# Shaping an antibody against PC4

The target is Transcriptional Coactivator p15 (PC4) from Clostridia, possibly a single domain of it: MITINKSGNEQLRIQSGTYKGIEYIDIRVYYYNAAQQEWKPSRKGVAFKRELLLEVVRALEQVAGEHKQQAS

The starting antibody Fv, numbered sequentially along each chain (H: heavy, L: light, target residues unprefixed), is: VH: EVQLVESGGGLVQPGGSLRLSCAASGYTYSLYVDHWVRQAPGKGLEWVGYNFDLIGGSNYNEKFKGRFTISSDKSKNTAYLQMNSLRAEDTAVYYCSREDLETDPYYWGQGTLVTVSS VL: DIQMTQSPSSLSASVGDRVTITCRASQAVSNKLAWYQQKPGKAPKLLIYSASTLNTGVPSRFSGSGSGTDFTLTISSLQPEDFATYYCQEDYSSTDTFGQGTKVEIK

Predicted starting complex, target first:
Amino acid sequence: MITINKSGNEQLRIQSGTYKGIEYIDIRVYYYNAAQQEWKPSRKGVAFKRELLLEVVRALEQVAGEHKQQAS
Amino acid sequence: EVQLVESGGGLVQPGGSLRLSCAASGYTYSLYVDHWVRQAPGKGLEWVGYNFDLIGGSNYNEKFKGRFTISSDKSKNTAYLQMNSLRAEDTAVYYCSREDLETDPYYWGQGTLVTVSS
Amino acid sequence: DIQMTQSPSSLSASVGDRVTITCRASQAVSNKLAWYQQKPGKAPKLLIYSASTLNTGVPSRFSGSGSGTDFTLTISSLQPEDFATYYCQEDYSSTDTFGQGTKVEIK
Repeated sequence: MITINKSGNEQLRIQSGTYKGIEYIDIRVYYYNAAQQEWKPSRKGVAFKRELLLEVVRALEQVAGEHKQQAS
Repeated sequence: EVQLVESGGGLVQPGGSLRLSCAASGYTYSLYVDHWVRQAPGKGLEWVGYNFDLIGGSNYNEKFKGRFTISSDKSKNTAYLQMNSLRAEDTAVYYCSREDLETDPYYWGQGTLVTVSS
Repeated sequence: DIQMTQSPSSLSASVGDRVTITCRASQAVSNKLAWYQQKPGKAPKLLIYSASTLNTGVPSRFSGSGSGTDFTLTISSLQPEDFATYYCQEDYSSTDTFGQGTKVEIK
């Protein structure tokens, strides 16, 4: 599981899992619940079969290249 | 508090169809698997199937393949069991159950009775 | 398909007794085993998941043990509210399977 701090009370978590032989990737916002003193998953996220992972990575790299052109 | 509430049960004739609903409340996580389980009068628990809708995975007890379909509507936080070609032996209380893949607990509804009779 | 066999099918016990119910899988299911309690006219209630993890709000007199093919539910000191039917469920294979149930009755 990879955690990226999104804001003071929100994290973006990237994790892989297997359910009954189906491999999947979940990318999701977690929020801090102060009453329970724990991080909780939210409905803000996506999950997909692992076979799409490299395509998603390539798409994100393309987006990053567009932003580099603008920031320079 | 997480609550699951089944609805849509009732009396139906053999060969008929019925759609059961399972409305979830108090649950904000969306990485979960919806299950349906039934219990005929005086009998044990019998698993019907699951639907892992977010990734398009599902499987069914072979006994029900082709007649029963589990689906969901994420916008309503509701799972469905579509039952077709119903038979008298399908008479049972039907429970929905939700498996939380983060913590592995199962939440259960109260059940809804389906009676298949002439 | 995995078959789940519970033993015994029923038992009679007194308040305060130590009760042991076993569940045997026809194939290994790792620790993917749950225990449920069900009273007449009620939905099943989850007691134990992942073989030995106690569900929230379940009294500590309930415990689960085992892995692979052989699993045990233990009630250390039976209480009046524990008279019910108990089921095991495997959640390892592509098809979930319940045991046939064990009815615990008052002696």

Every structure and binding effect described here is computed, not measured.

## Design 1

Q: If L:Tyr92 to Phe goes into the starting binder, is the complex predicted to be more or less stable?

A: About equally stable. This CDR-L3 residue only grazes the target's Lys20, with or without its hydroxyl. Neighboring L:Asp91 gains a backbone hydrogen bond to Lys20, but with no evident benefit. The starting sequence remains the working design.

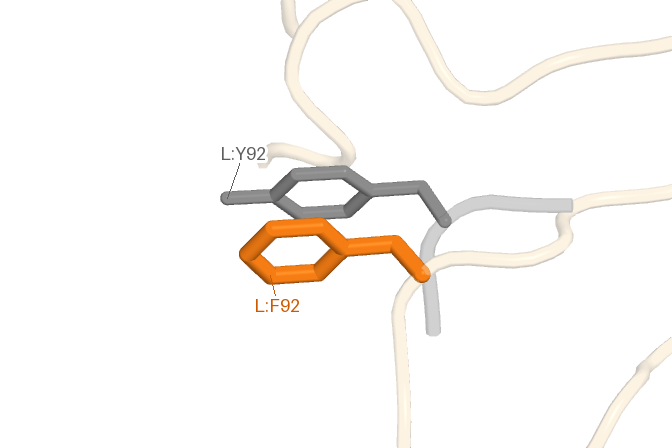
L:Tyr92 to Phe, with no target residue near enough to draw; close-ups show old side chains in gray, new ones in orange and target residues in blue. These views use one predicted model apiece and draw its polar contacts as dashes; the text goes by what most predictions agree on, which may be fewer bonds.

## Design 2

Q: True or false: H:Leu31 to Trp together with L:Ser94 to Trp is predicted to favor binding.

A: False; the pair is predicted to disfavor it strongly. H:Leu31 in CDR-H1 packs against Tyr24 and Asp26 on the target's strands, while L:Ser94 in CDR-L3 just brushes Lys20. With both tryptophans, the model finds no reliable binding arrangement. A bulky indole may not fit at one site or both, but their effects cannot be separated. Neither is kept.

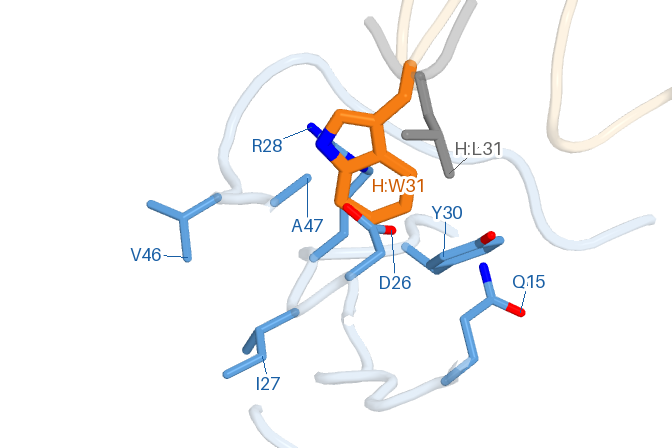
H:Leu31 to Trp laid onto the earlier pose, with target residues including Asp26, Arg28, Tyr30 and Ala47.

## Design 3

Q: Which label fits the predicted effect of H:Val33 to Phe: beneficial, detrimental or neutral?

A: Detrimental, by a large margin. The CDR-H1 valine rests against Tyr19, a target ring also contacted by H:His35, H:Tyr50, H:Phe52, H:Glu99 and H:Leu101. The variant cannot be placed on the target with confidence. So enclosed a site probably has no room for another ring, and valine stays.

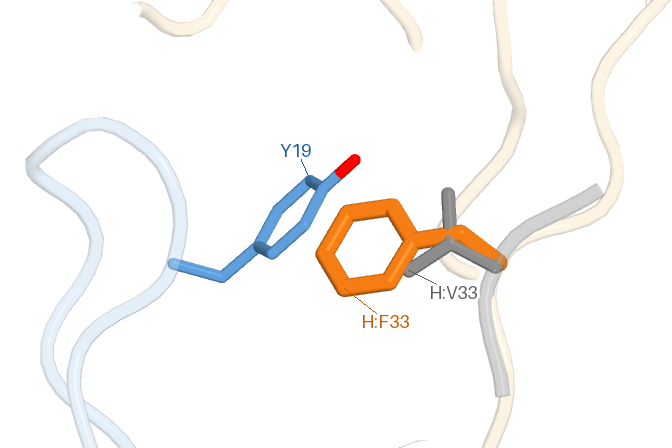
H:Val33 to Phe laid onto the earlier pose, beside target Tyr19.

## Design 4

Q: Could you help me check whether L:Ser94 to Gln gives a better predicted binder than the working design?

A: No, they are on par. Serine hardly reaches Lys20, whereas the longer glutamine packs against it and hydrogen-bonds to its backbone. The new contacts may only repay the cost of fixing a flexible side chain and stripping away its water. The substitution is not carried forward.

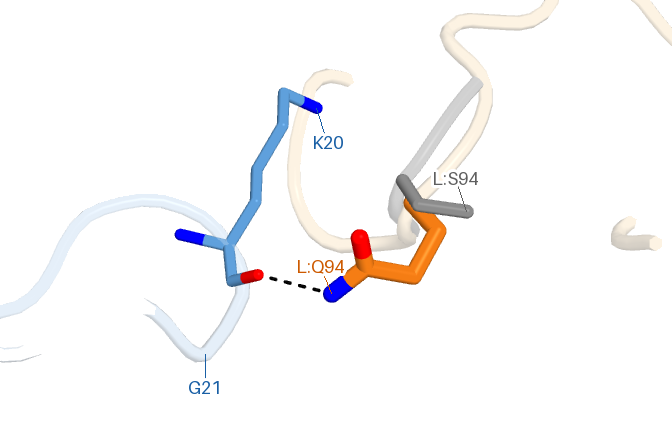
L:Ser94 to Gln, with target Lys20 and Gly21.

## Design 5

Q: With H:Phe52 to Tyr, should we expect a more or a less stable complex?

A: Less stable, the prediction says. In CDR-H2, phenylalanine packs against both Tyr19 and Tyr24. Tyrosine adds only a hydroxyl, yet its placement on the target becomes uncertain. That polar group may be crowded, or buried without a partner, in a spot suited to a nonpolar ring. The working design keeps phenylalanine.

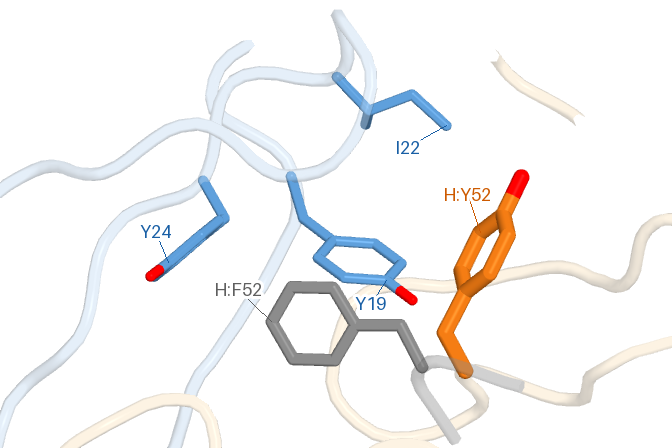
H:Phe52 to Tyr, with target Tyr19, Ile22 and Tyr24.

## Design 6

Q: True or false: relative to the working design, L:Tyr92 to Trp should favor binding.

A: False; predicted binding is essentially unaffected. The larger ring still only skims Lys20, suggesting that this side chain lies outside the main interface. Elsewhere, H:Glu102 loses its hydrogen bond to Tyr30 without a clear penalty, so that bond may contribute little. Tyrosine is retained.

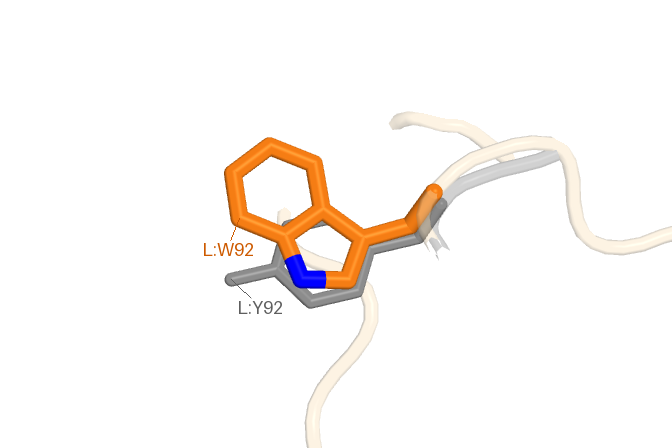
L:Tyr92 to Trp, with no target residue close enough to draw.

## Design 7

Q: Is H:Tyr29 to Thr predicted to be beneficial, detrimental or neutral?

A: Neutral. The CDR-H1 tyrosine lies against Arg28 and Pro41, and the shorter threonine keeps only the contact with Pro41. Aromatic rings often pair well with arginine, but this pairing appears dispensable. With nothing gained, the working design is unchanged.

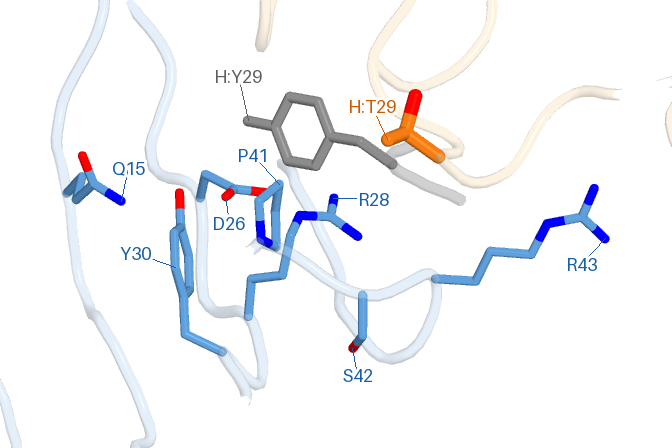
H:Tyr29 to Thr, with target residues including Arg28, Pro41, Ser42 and Arg43.

## Design 8

Q: I would value a second opinion: do H:Thr28 to Ile and H:Leu54 to Ser together make a better predicted binder?

A: Yes, this is the better binder in the prediction. In CDR-H1, H:Thr28 grazes Arg43, while isoleucine makes no lasting contact. In CDR-H2, H:Leu54 brushes Arg28 and Ala47, and serine brushes only Ala47.

Meanwhile, H:Leu31 gains packing against Ala47. The loops may settle more snugly on the target's strands, although neither substitution can be credited alone. Both enter the working design.

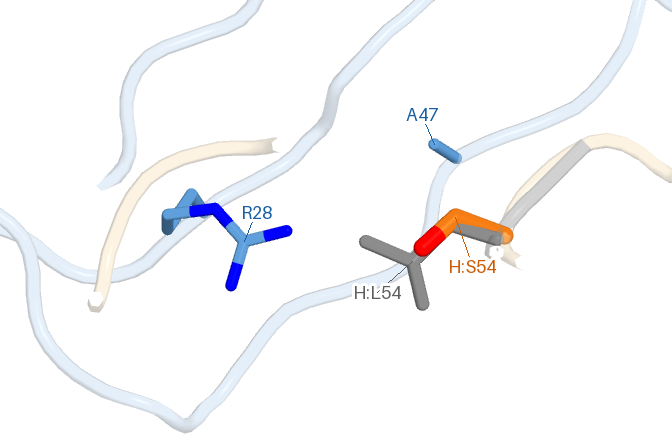
H:Leu54 to Ser, with target Arg28 and Ala47.

## Design 9

Q: If H:Val33 to Gly goes into the binder, does the modelled complex become more or less stable?

A: Much less stable. Glycine removes the side chain that packs against Tyr19, and no dependable pose emerges. It may leave a cavity and loosen the backbone. Since phenylalanine also fares badly here, the site seems to need a side chain of about valine's size. Valine remains.

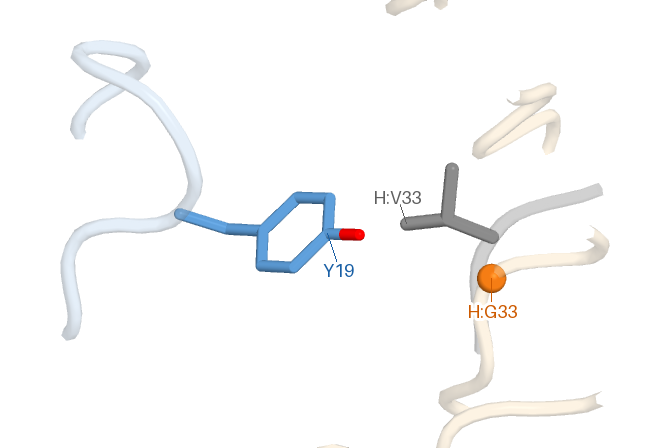
H:Val33 to Gly, beside target Tyr19.

## Design 10

Q: True or false: L:Asp91 to Ser is expected to favor binding over the working design.

A: True, it is predicted to favor binding. The CDR-L3 aspartate forms a salt bridge with Lys20, whereas serine hydrogen-bonds to that lysine through its own backbone.

Why might giving up a salt bridge help? L:Asp96 also pairs with Lys20, so another carboxylate nearby could cost more in repulsion and lost hydration than it returns. L:Ser91 joins the working design.

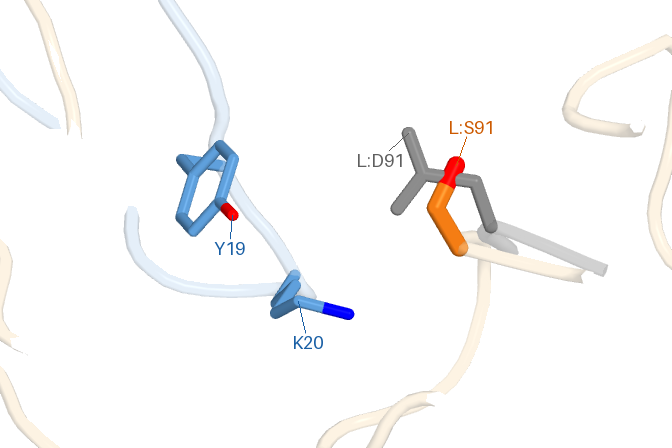
L:Asp91 to Ser, with target Tyr19 and Lys20.

## Design 11

Q: With L:Ser91 now next door, how would you label the predicted effect of L:Tyr92 to Phe: beneficial, detrimental or neutral?

A: Neutral. Tyrosine makes a glancing contact with Lys20, and phenylalanine makes no consistent contact at all. As in designs 1 and 6, the choice of aromatic ring seems to matter little at this peripheral position. Tyrosine stays.

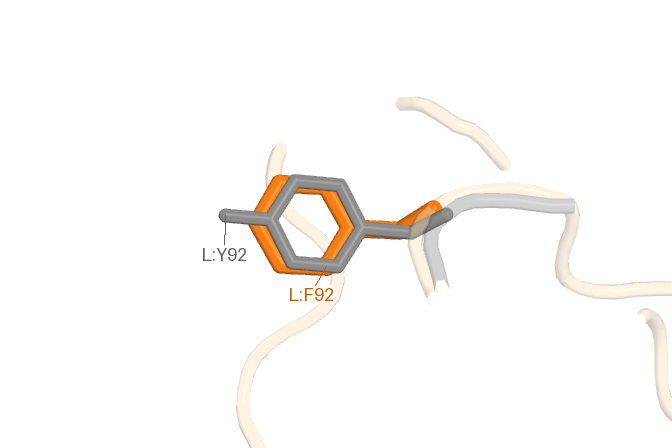
L:Tyr92 to Phe, with no target residue within drawing range.

## Design 12

Q: Would you check for me whether the L:Ser93 to Gly version is predicted to bind better than the working design?

A: No, the two are comparable. This CDR-L3 residue hydrogen-bonds to Lys20 through its backbone, and glycine does the same. A main-chain bond can survive the loss of a side chain as long as the loop holds its shape, which probably explains the tie. Serine is kept.

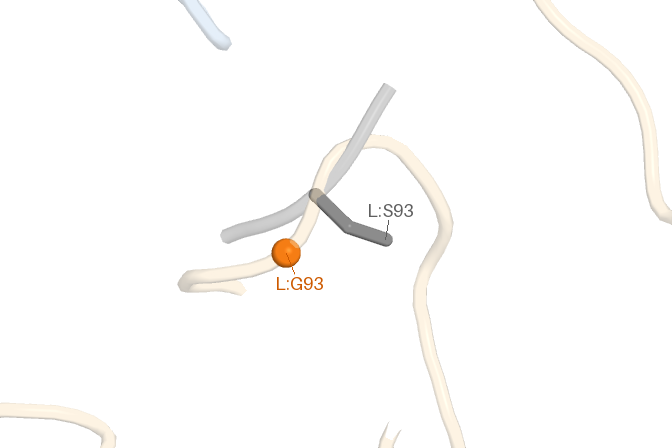
L:Ser93 to Gly, with no target residue near enough to show.

## Design 13

Q: Does H:Tyr50 to Phe make the predicted complex more or less stable?

A: Less stable. The CDR-H2 tyrosine packs against Tyr19 and Lys20. Phenylalanine keeps that packing and also reaches Ile22, so the contacts do not explain the loss. The hydroxyl may suit the polar surroundings of Lys20 or support the antibody's own loops. The working design retains it.

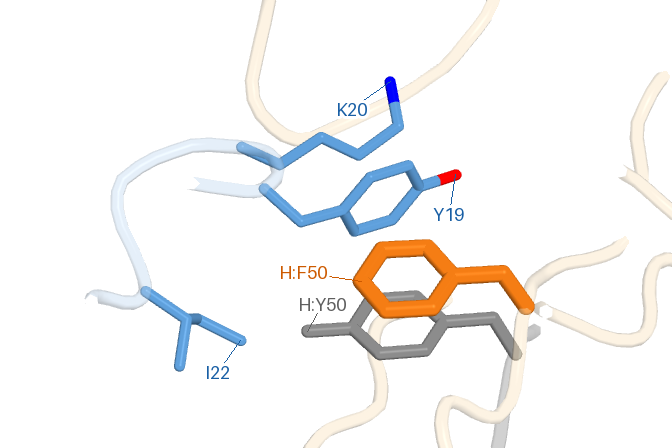
H:Tyr50 to Phe, with target Tyr19, Lys20 and Ile22.

## Design 14

Q: True or false: combining H:Phe52 to Tyr with L:Ser93 to Glu is predicted to favor binding.

A: False; predicted binding suffers greatly. Beforehand, H:Phe52 packs against Tyr19 and Tyr24, and the backbone of L:Ser93 bonds to Lys20. Afterward, there is no trustworthy pose to inspect.

The tyrosine is already unfavorable by itself in design 5. Glutamate might add to the harm by placing negative charge near L:Asp96, but it is not tested alone and the background has changed. Both are discarded.

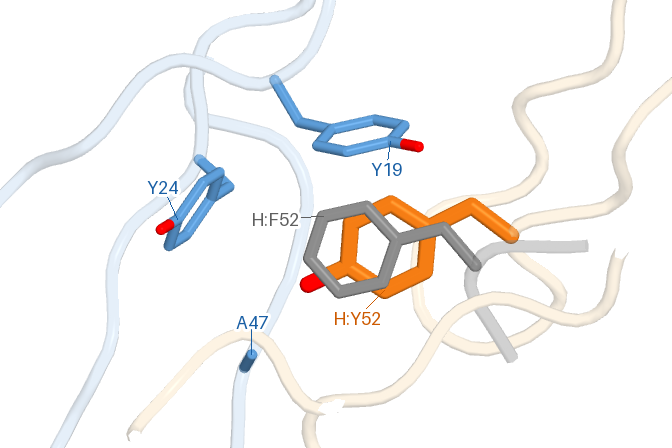
H:Phe52 to Tyr, with target Tyr19, Tyr24 and Ala47.

## Design 15

Q: Choose a label for the computed effect of H:Gly57 to Ala: beneficial, detrimental or neutral.

A: Beneficial. This CDR-H2 glycine has no persistent contact with the target, while alanine lightly touches Ile22 and Lys49. Its methyl group may extend the nonpolar surface next to H:Ile55, which packs in the same region. Alanine also restricts the backbone more than glycine does and could steady the loop. It becomes part of the working design.

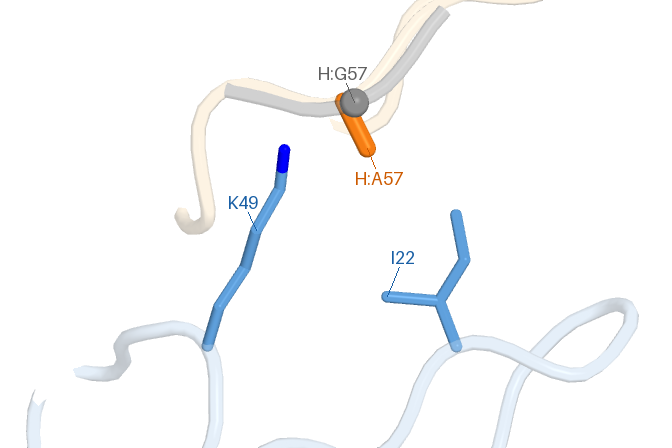
H:Gly57 to Ala, with target Ile22 and Lys49.

## Design 16

Q: May I ask you to check whether, with H:Ala57 in place, L:Ser93 to Gly makes a better predicted binder?

A: No, they are level. The backbone hydrogen bond to Lys20 is present with either residue, as in design 12. This supports the idea that the main chain does the work here. Serine stays in the working design.

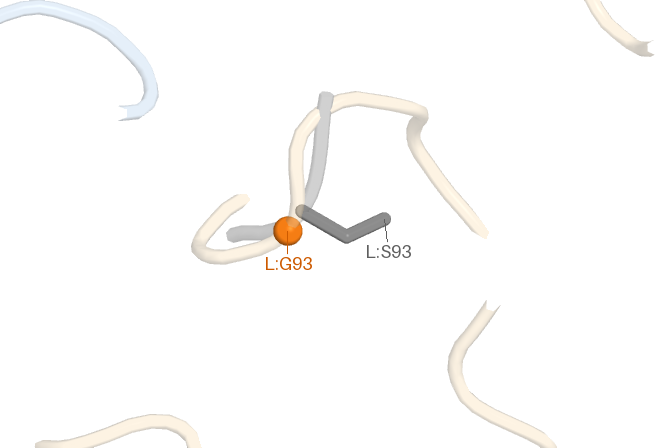
L:Ser93 to Gly, with no target residue close enough to appear.

## Design 17

Q: If L:Asn31 to Thr is introduced, is the complex expected to be more or less stable?

A: About equally stable in the prediction. Neither residue at this CDR-L1 position stays in touch with the target. Exchanging one small polar side chain for another away from the interface probably changes little, and the substitution is left out.

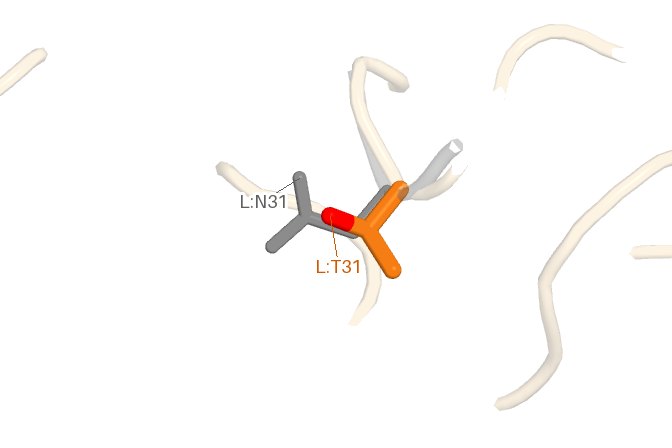
L:Asn31 to Thr, with no target residue near enough to draw.

## Design 18

Q: True or false: H:Phe52 to Met together with L:Ser94 to Phe should favor binding.

A: False; the pair is predicted to disfavor it. Methionine still packs against Tyr19 and Tyr24, and L:Phe94 lies against Lys20, which serine only grazes. The contacts therefore give no clear reason for the decline. A flexible methionine may match the tyrosines less well than a rigid ring, or the bulk at L:94 may disturb CDR-L3. Neither can be blamed alone, and neither is kept.

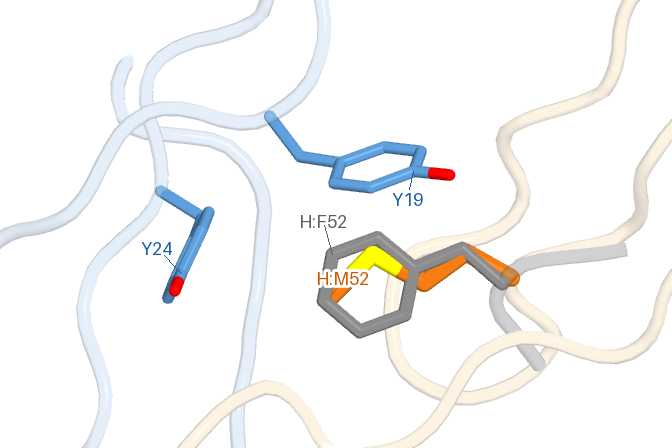
H:Phe52 to Met, with target Tyr19 and Tyr24.

## What this target wants from a binder

The best design is design 15, which carries H:Thr28 to Ile, H:Leu54 to Ser, H:Gly57 to Ala and L:Asp91 to Ser. It is predicted to bind far better than the start, though confidence in its modelled interface is only moderate.

Its sequence is: VH: EVQLVESGGGLVQPGGSLRLSCAASGYIYSLYVDHWVRQAPGKGLEWVGYNFDSIGASNYNEKFKGRFTISSDKSKNTAYLQMNSLRAEDTAVYYCSREDLETDPYYWGQGTLVTVSS VL: DIQMTQSPSSLSASVGDRVTITCRASQAVSNKLAWYQQKPGKAPKLLIYSASTLNTGVPSRFSGSGSGTDFTLTISSLQPEDFATYYCQESYSSTDTFGQGTKVEIK

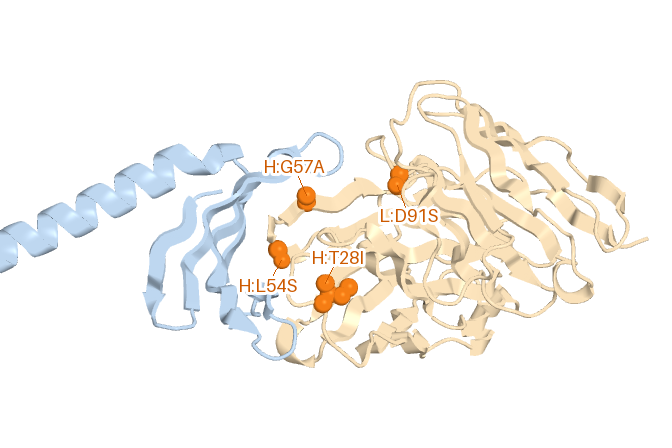
The final complex, with the target in pale blue, the binder in pale orange and side chains that differ from the start as orange spheres.

The predictions favor a close fit around the target's Tyr19. H:His35 and H:Glu99 hydrogen-bond to it, while H:Val33, H:Tyr50, H:Phe52 and H:Leu101 pack around it. Among the residues tried, they prefer compact valine at H:33, tyrosine with its hydroxyl at H:50, and phenylalanine without one at H:52.

On the neighboring strands, the favored design uses aliphatic side chains. H:Leu31 covers Tyr24, Asp26 and Ala47, H:Ile55 covers Tyr24 and Ala47 through Lys49, and little H:Ala57 sits by Ile22 and Lys49. H:Ile28 and H:Ser54 are supported only as a pair. H:Tyr27, H:Tyr29 and H:Ser30 rest along Pro41 to Arg43, although the ring at H:29 appears optional.

At Lys20, the predictions favor a salt bridge from L:Asp96 and backbone hydrogen bonds from L:Ser91 and L:Ser93, with neutral serine preferred to aspartate at L:91. They offer little reward for changing the ring at L:92, or for glycine at L:93, glutamine at L:94 or threonine at L:31.

Above all, the predictions argue against overfilling or emptying H:33, adding a hydroxyl at H:52 or removing the one at H:50. Large aromatics at H:31 and L:94, methionine at H:52 and glutamate at L:93 also call for caution, though each is seen only as half of an unfavorable pair.